# Nanobody substitutions against a Cuscuta Bet v I family protein

The nanobody covers a surface built around a β-strand that presents adjacent aspartates, a tryptophan and a valine, with a glycine-rich loop and part of a helix nearby. This surface belongs to a Bet v I/Major latex protein domain-containing protein from Cuscuta, and the sequence used may be just one domain of it.

Target: MRSSSPMAAGQEEVPEWIGKATAKLQGPKPHQVWSVLVEDFCNIHRWLPAVDDCWQVAGVKGEVGAVRCVATGGGKKLCNETLISVDHGARCLSYRALENNVGIHRYVSTMKVLPAAEGGGGDDEAPGCRIEWSYEADPLDGMSRERFDGLIRNHLDGMVENLEKTFPLNS

Starting nanobody: QVQLVESGGALVQPGGSLRLSCAASGFTGGIRLMRWYRQAPGKEREWVAGMVVRKNKLSYEDSVKGRFTISRDDARNTVYLQMNSLKPEDTAVYYCNVVKMPQYWGQGTQVTVSS

All structures and binding outcomes here are computed, and none is backed by experiment.

In the starting model, the binder's CDR1 spans strand and loop: R32 forms a salt bridge with target D53 and leans on target W55, L33 lies against target W55 and G75, and R35 hydrogen-bonds to that glycine's backbone. In CDR2, R54 pairs with target D53, while K55 and K57 pair with target D52. In CDR3, V99 and the backbone of K100 engage target W55, and M101 meets target V57. Every substitution below is made in the binder, on the running best.

## S59G + Q103R

S59G + Q103R likely makes the nanobody a much looser binder than the starting design. Originally, S59 in CDR2 rests against target G74, and Q103 in CDR3 grazes target L78. The variant cannot be placed reliably on the target. Glycine may loosen the backbone, or arginine may suit the leucine poorly, but the two effects cannot be separated. Neither substitution is kept.

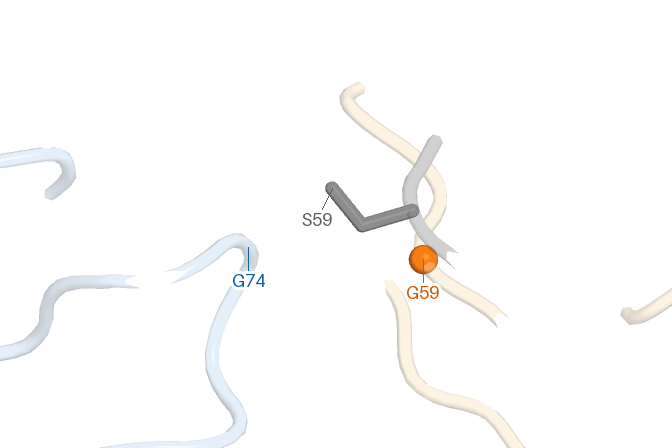
S59G beside target G74, with the old side chain in gray, the new one in orange and target residues in blue. In every panel, a dashed line is a polar contact in that particular model; the text counts only contacts that most of the models share.

## N56D + K100T

When N56D + K100T is introduced, predicted binding improves, and the variant becomes the running best. Position 56 in CDR2 makes no lasting target contact as either residue. Position 100 in CDR3 hydrogen-bonds to target W55 through its backbone both before and after the long, charged lysine gives way to threonine. These contacts neither explain the gain nor show which substitution supplies it.

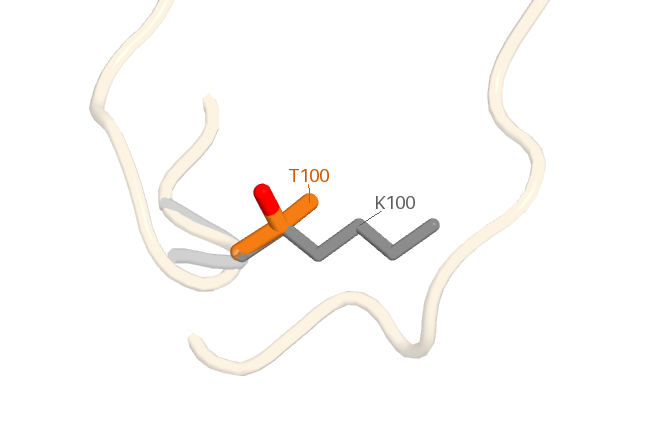
K100T, with no target residue near enough to draw.

## R32S + K55S

All told, the R32S + K55S variant is predicted to bind far more weakly than the running best and is discarded. In CDR1, S32 still touches target W55 but loses the salt bridge to target D53. In CDR2, S55 loses the salt bridge to target D52. Neighbors shift too: binder V52 moves from target D52 and G74 to D53, and binder R54 leaves target H45. Short, neutral serines probably leave the acidic patch without enough charged partners.

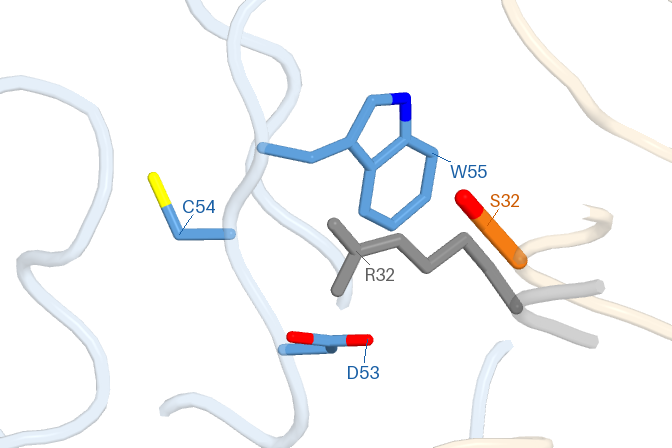
R32S with target D53, C54 and W55.

## T100I

T100I brings a large predicted loss in complex formation, so threonine stays. The backbone hydrogen bond from this CDR3 position to target W55 disappears, and no stable contact replaces it. Both residues branch at the β-carbon, which suggests that the trouble lies in isoleucine's larger hydrocarbon group.

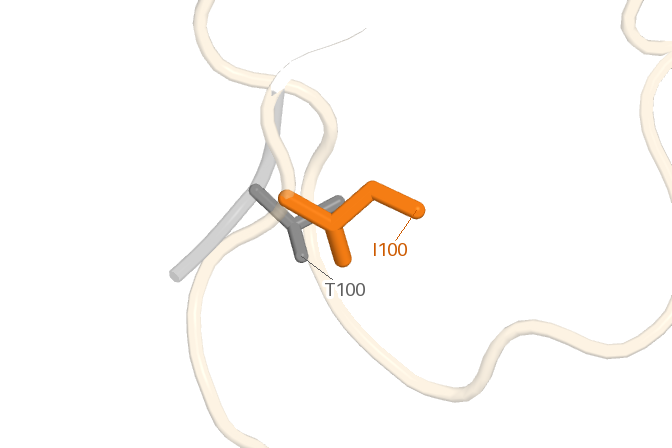
T100I, with no target residue within drawing range.

## M101I

The binder receives M101I, and the outcome is a steep decline in predicted binding. M101 in CDR3 lies against target V57, whereas the variant has no dependable bound arrangement. In this sequence background, a stiff, branched isoleucine may be unable to settle where flexible methionine does. The running best is unchanged.

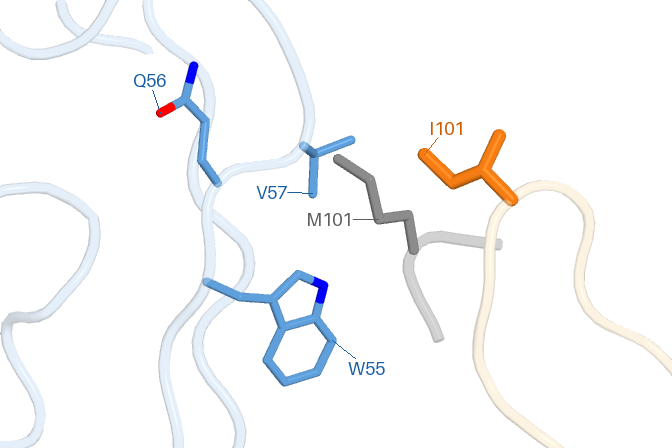
M101I laid onto the earlier design's pose, with target W55, Q56 and V57.

## M34K

The M34K variant is expected to associate with the target more readily than the running best, and it takes over that role. Neither methionine nor lysine at this CDR1 position holds a contact with the target, so direct interactions offer no explanation. Because the residue lies between binder L33 and R35, which both reach the target, an indirect effect on their placement is possible.

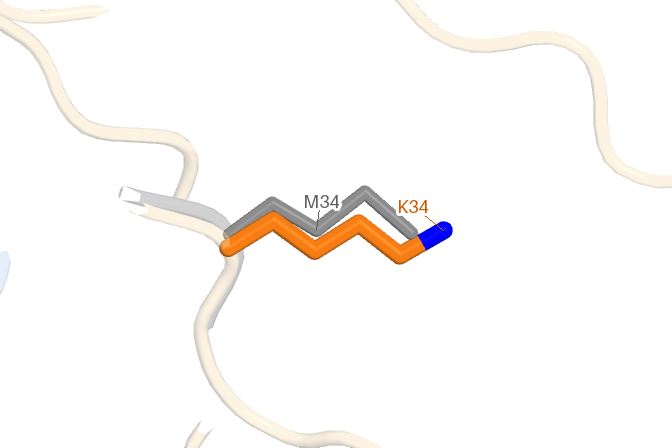
M34K, with no target residue close enough to show.

## L33F + S59R

Relative to the running best, L33F + S59R likely gives a far looser binder, and the pair is dropped. L33 in CDR1 nestles among target W55, G75 and L78, while S59 in CDR2 only brushes target G74. Both replacements add bulk beside the target's glycine-rich loop. Crowding is plausible, but the modelled complex is too uncertain to locate it.

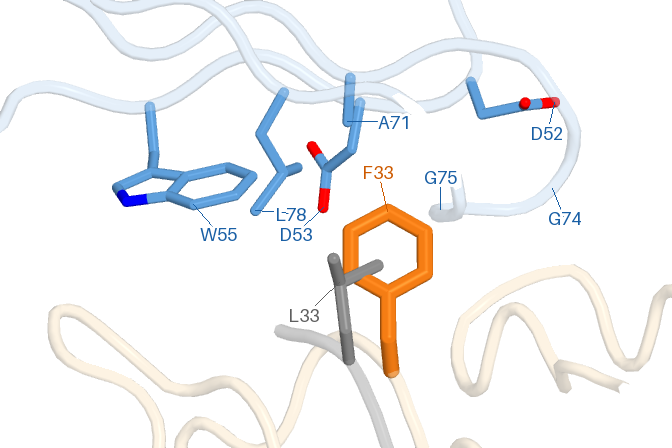
L33F with target D52, D53, W55, A71, G74, G75 and L78.

## T100P

When T100P is introduced, predicted binding is essentially unchanged, and the running best keeps threonine. Proline, which lacks a backbone NH, replaces the hydrogen bond to target W55 with a glancing contact. Binder M101 also loses its hold on target V57. The compact ring may compensate by restraining CDR3, although the contacts do not show why these losses are tolerated.

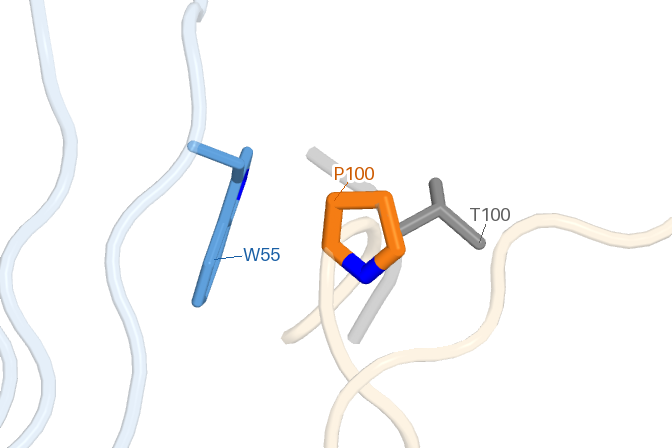
T100P beside target W55.

## T100L

Overall, the T100L variant is computed to bind more weakly than the running best and is set aside. The backbone hydrogen bond to target W55 survives, so that contact cannot account for the decline. Together with isoleucine, leucine suggests that larger hydrophobic side chains suit this position poorly.

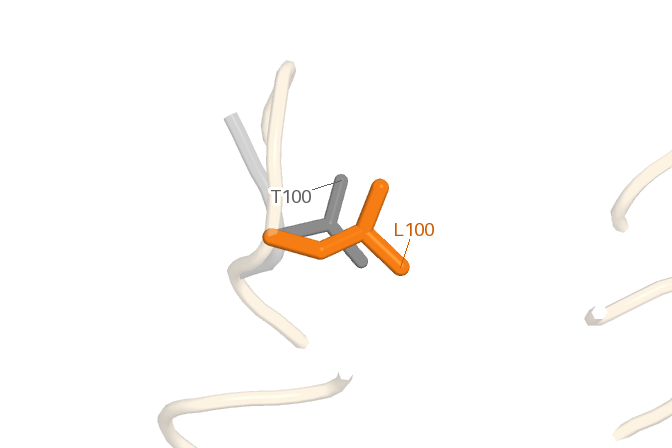
T100L, with no target residue near enough to appear.

## R32V + R35Y

The predicted consequence of R32V + R35Y is a severe loss of binding, and both CDR1 arginines stay. R32 pairs with target D53 and lies against target W55, while R35 bonds to the backbone of target G75. Valine cannot form a salt bridge, and tyrosine offers a different hydrogen-bonding geometry. Either change could be responsible, since the variant yields no trustworthy complex to inspect.

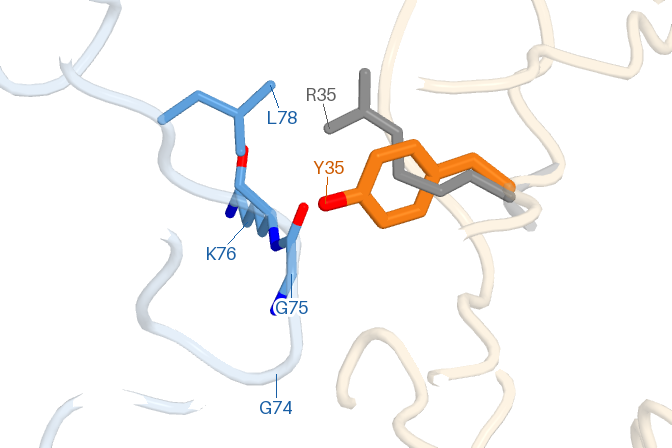
R35Y laid onto the earlier design's pose, with target G74, G75, K76 and L78.

## V99N

With V99N, the outcome is a decline in predicted binding, so valine is retained. V99 in CDR3 presses against target W55, whereas asparagine only skims target W55 and L78. Binder T100 also loses its backbone bond to that tryptophan, and binder M101 parts from target V57. A polar amide is probably a poorer partner for the indole ring, and the valine may help seat the adjoining stretch of CDR3.

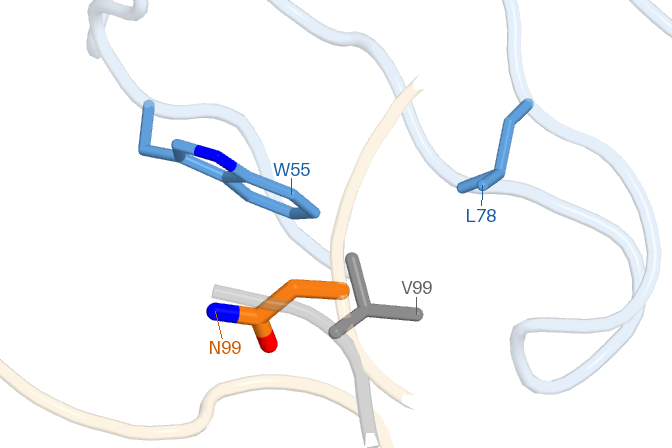
V99N with target W55 and L78.

## T100N

The T100N variant is expected to associate about as readily as the running best, which stays in place. The backbone hydrogen bond to target W55 fades to a marginal contact. As with proline, a fairly compact residue appears acceptable here even without that bond.

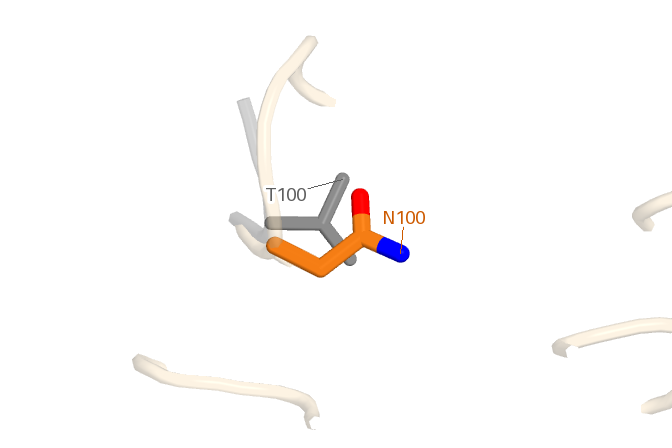
T100N, with no target residue close enough to draw.

## R32S + L33K

R32S + L33K likely loosens binding greatly and is not carried forward. In the running best, these CDR1 neighbors supply a salt bridge to target D53 and nonpolar contact with target W55, G75 and L78. No reliable placement emerges for the variant. Its net charge is unchanged, which suggests that a positive charge moved into the leucine's nonpolar site cannot replace the original arrangement.

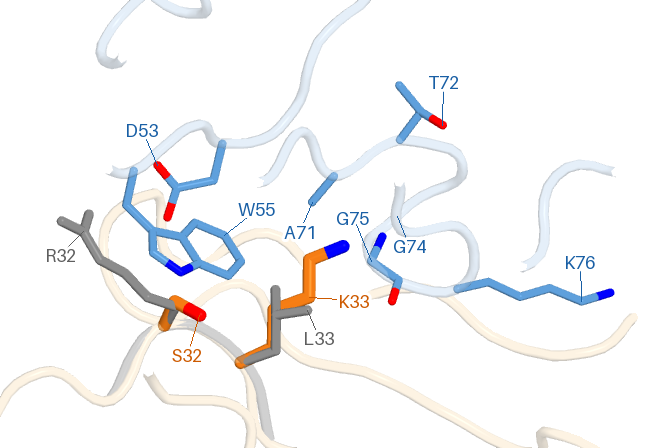
R32S + L33K laid onto the earlier design's pose, with target residues including D53, W55 and G75.

## T100K

When T100K restores the original lysine, predicted binding is weakened, so threonine remains. Lysine makes only faint contact with target W55 in place of the backbone hydrogen bond, although it supports that bond in the starting design. This reversal isolates position 100 and suggests that K100T contributes to the earlier gain. The role of N56D remains unknown.

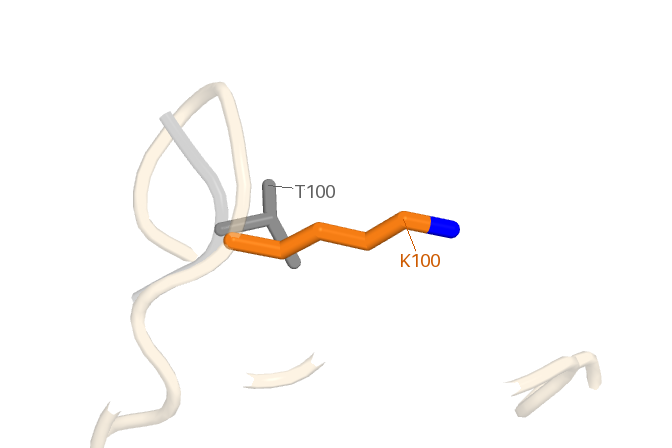
T100K, with no target residue within drawing range.

## P102E

On balance, the P102E variant is predicted to bind more strongly, and it becomes the running best. Neither residue at this CDR3 position keeps contact with the target, so the cause is not evident. Removing proline may let the loop settle more favorably, or glutamate's charge may act indirectly.

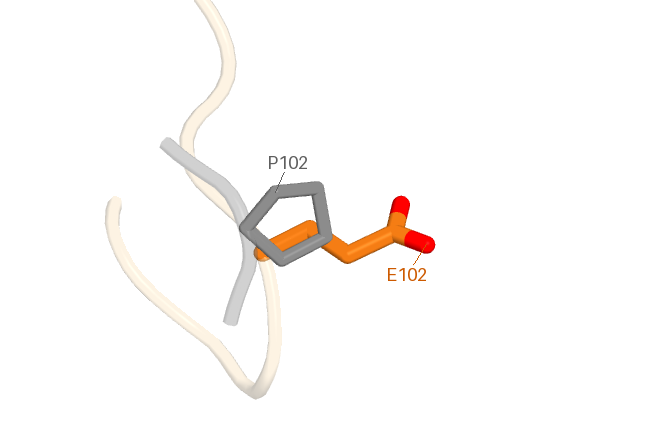
P102E, with no target residue near enough to show.

## G29D + M101I

G29D + M101I makes no appreciable difference to predicted complex formation and is not adopted. Position 29 in CDR1 stays out of regular contact, I101 meets target V57 as methionine does, and binder K55 gains packing against target D52. M101I alone causes a steep predicted decline in the earlier background. Here G29D, M34K and P102E are also present, and any of them might account for the tolerance.

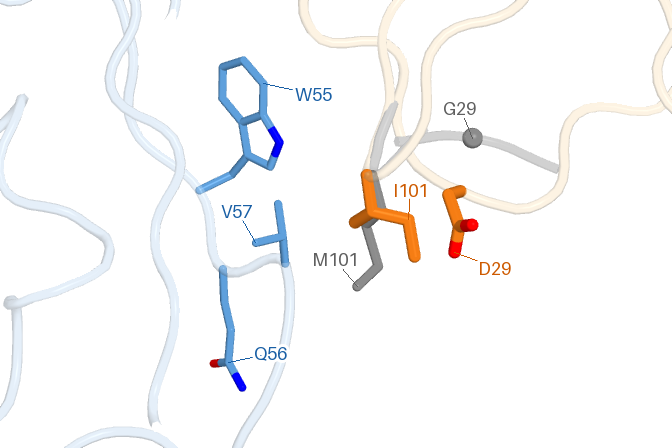
G29D + M101I with target W55, Q56 and V57.

## L33F + K57L

The binder receives L33F + K57L, and predicted binding falls sharply, leaving the running best as it is. In CDR1, F33 keeps leucine's contacts with target W55 and G75 and also reaches target D53 and A71. In CDR2, L57 loses the salt bridge to target D52 and scarcely meets it. Binder R54 loses packing against target H45 and D53, and binder T100 loses its bond to target W55. The missing charge, displacement by the larger ring, or both may outweigh the added contacts.

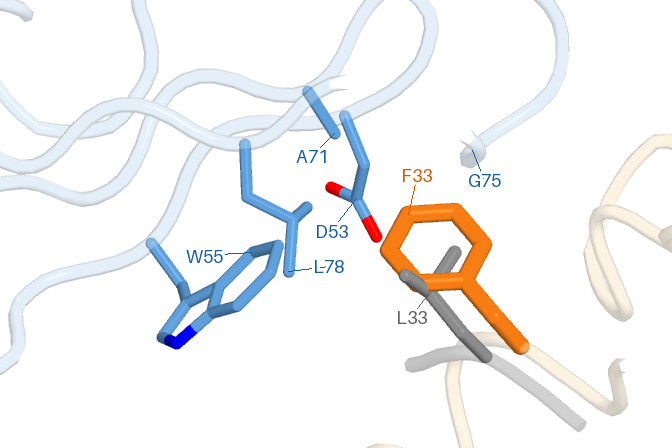
L33F with target D53, W55, A71, G75 and L78.

## L33G + T100A

The L33G + T100A variant is expected to associate far less readily than the running best and is discarded. Without a side chain, G33 in CDR1 gives up contact with target W55 and G75. A100 in CDR3 keeps the backbone bond to target W55. Binder K57 and V99 gain contacts with target G74 and L78, respectively, but evidently do not compensate. The missing leucine is the likelier cause, though alanine is not tested alone.

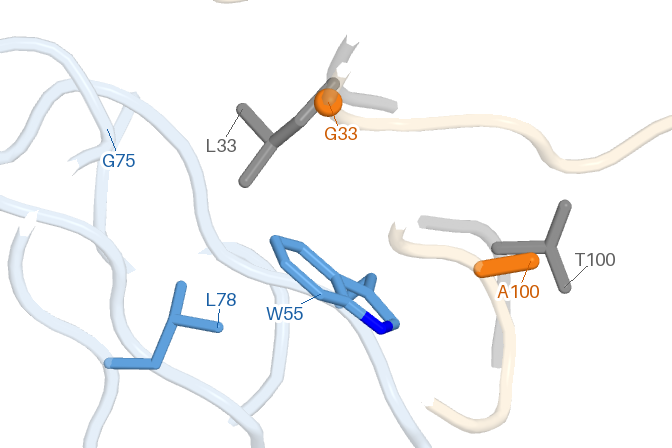
L33G + T100A with target W55, G75 and L78.

## N56D + K100T + M34K + P102E

The best design overall is the P102E variant, which also carries N56D, K100T and M34K. It is predicted to bind far better than the starting nanobody, and its interface is modelled with confidence.

Final nanobody: QVQLVESGGALVQPGGSLRLSCAASGFTGGIRLKRWYRQAPGKEREWVAGMVVRKDKLSYEDSVKGRFTISRDDARNTVYLQMNSLKPEDTAVYYCNVVTMEQYWGQGTQVTVSS

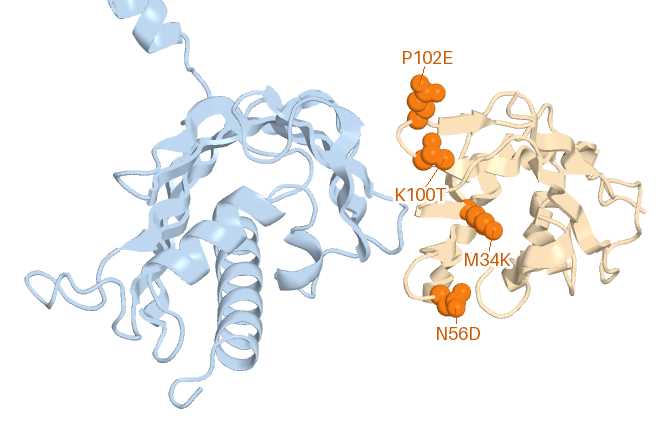
The whole final complex, with the target in pale blue, the binder in pale orange and the side chains of M34K, N56D, K100T and P102E as orange spheres.

## What this target wants from a binder

The predictions favor long, positively charged side chains at the acidic patch: binder R32 and R54 for target D53, and binder K55 and K57 for target D52. They also favor medium-sized aliphatic residues, binder L33 and V99, against target W55, with binder M101 on target V57. At the target's loop, binder V52 meets G74 and binder R35 bonds to the backbone of G75. Target K76 rests against the binder's framework W47 and, in the final model, pairs with framework E61.

At binder position 100, compact residues fare best, with proline and asparagine roughly matching threonine. Binder K34 and E102 are favored despite making no lasting target contact, so positions next to the contacting residues also deserve attention.

The predictions argue against isoleucine, leucine or lysine at binder position 100 and asparagine at 99, and they accept isoleucine at 101 only in one of the two backgrounds tried. They also discourage removing the positive charges at 32, 35, 55 and 57, or making 33 aromatic, charged or glycine, although that evidence comes entirely from paired substitutions.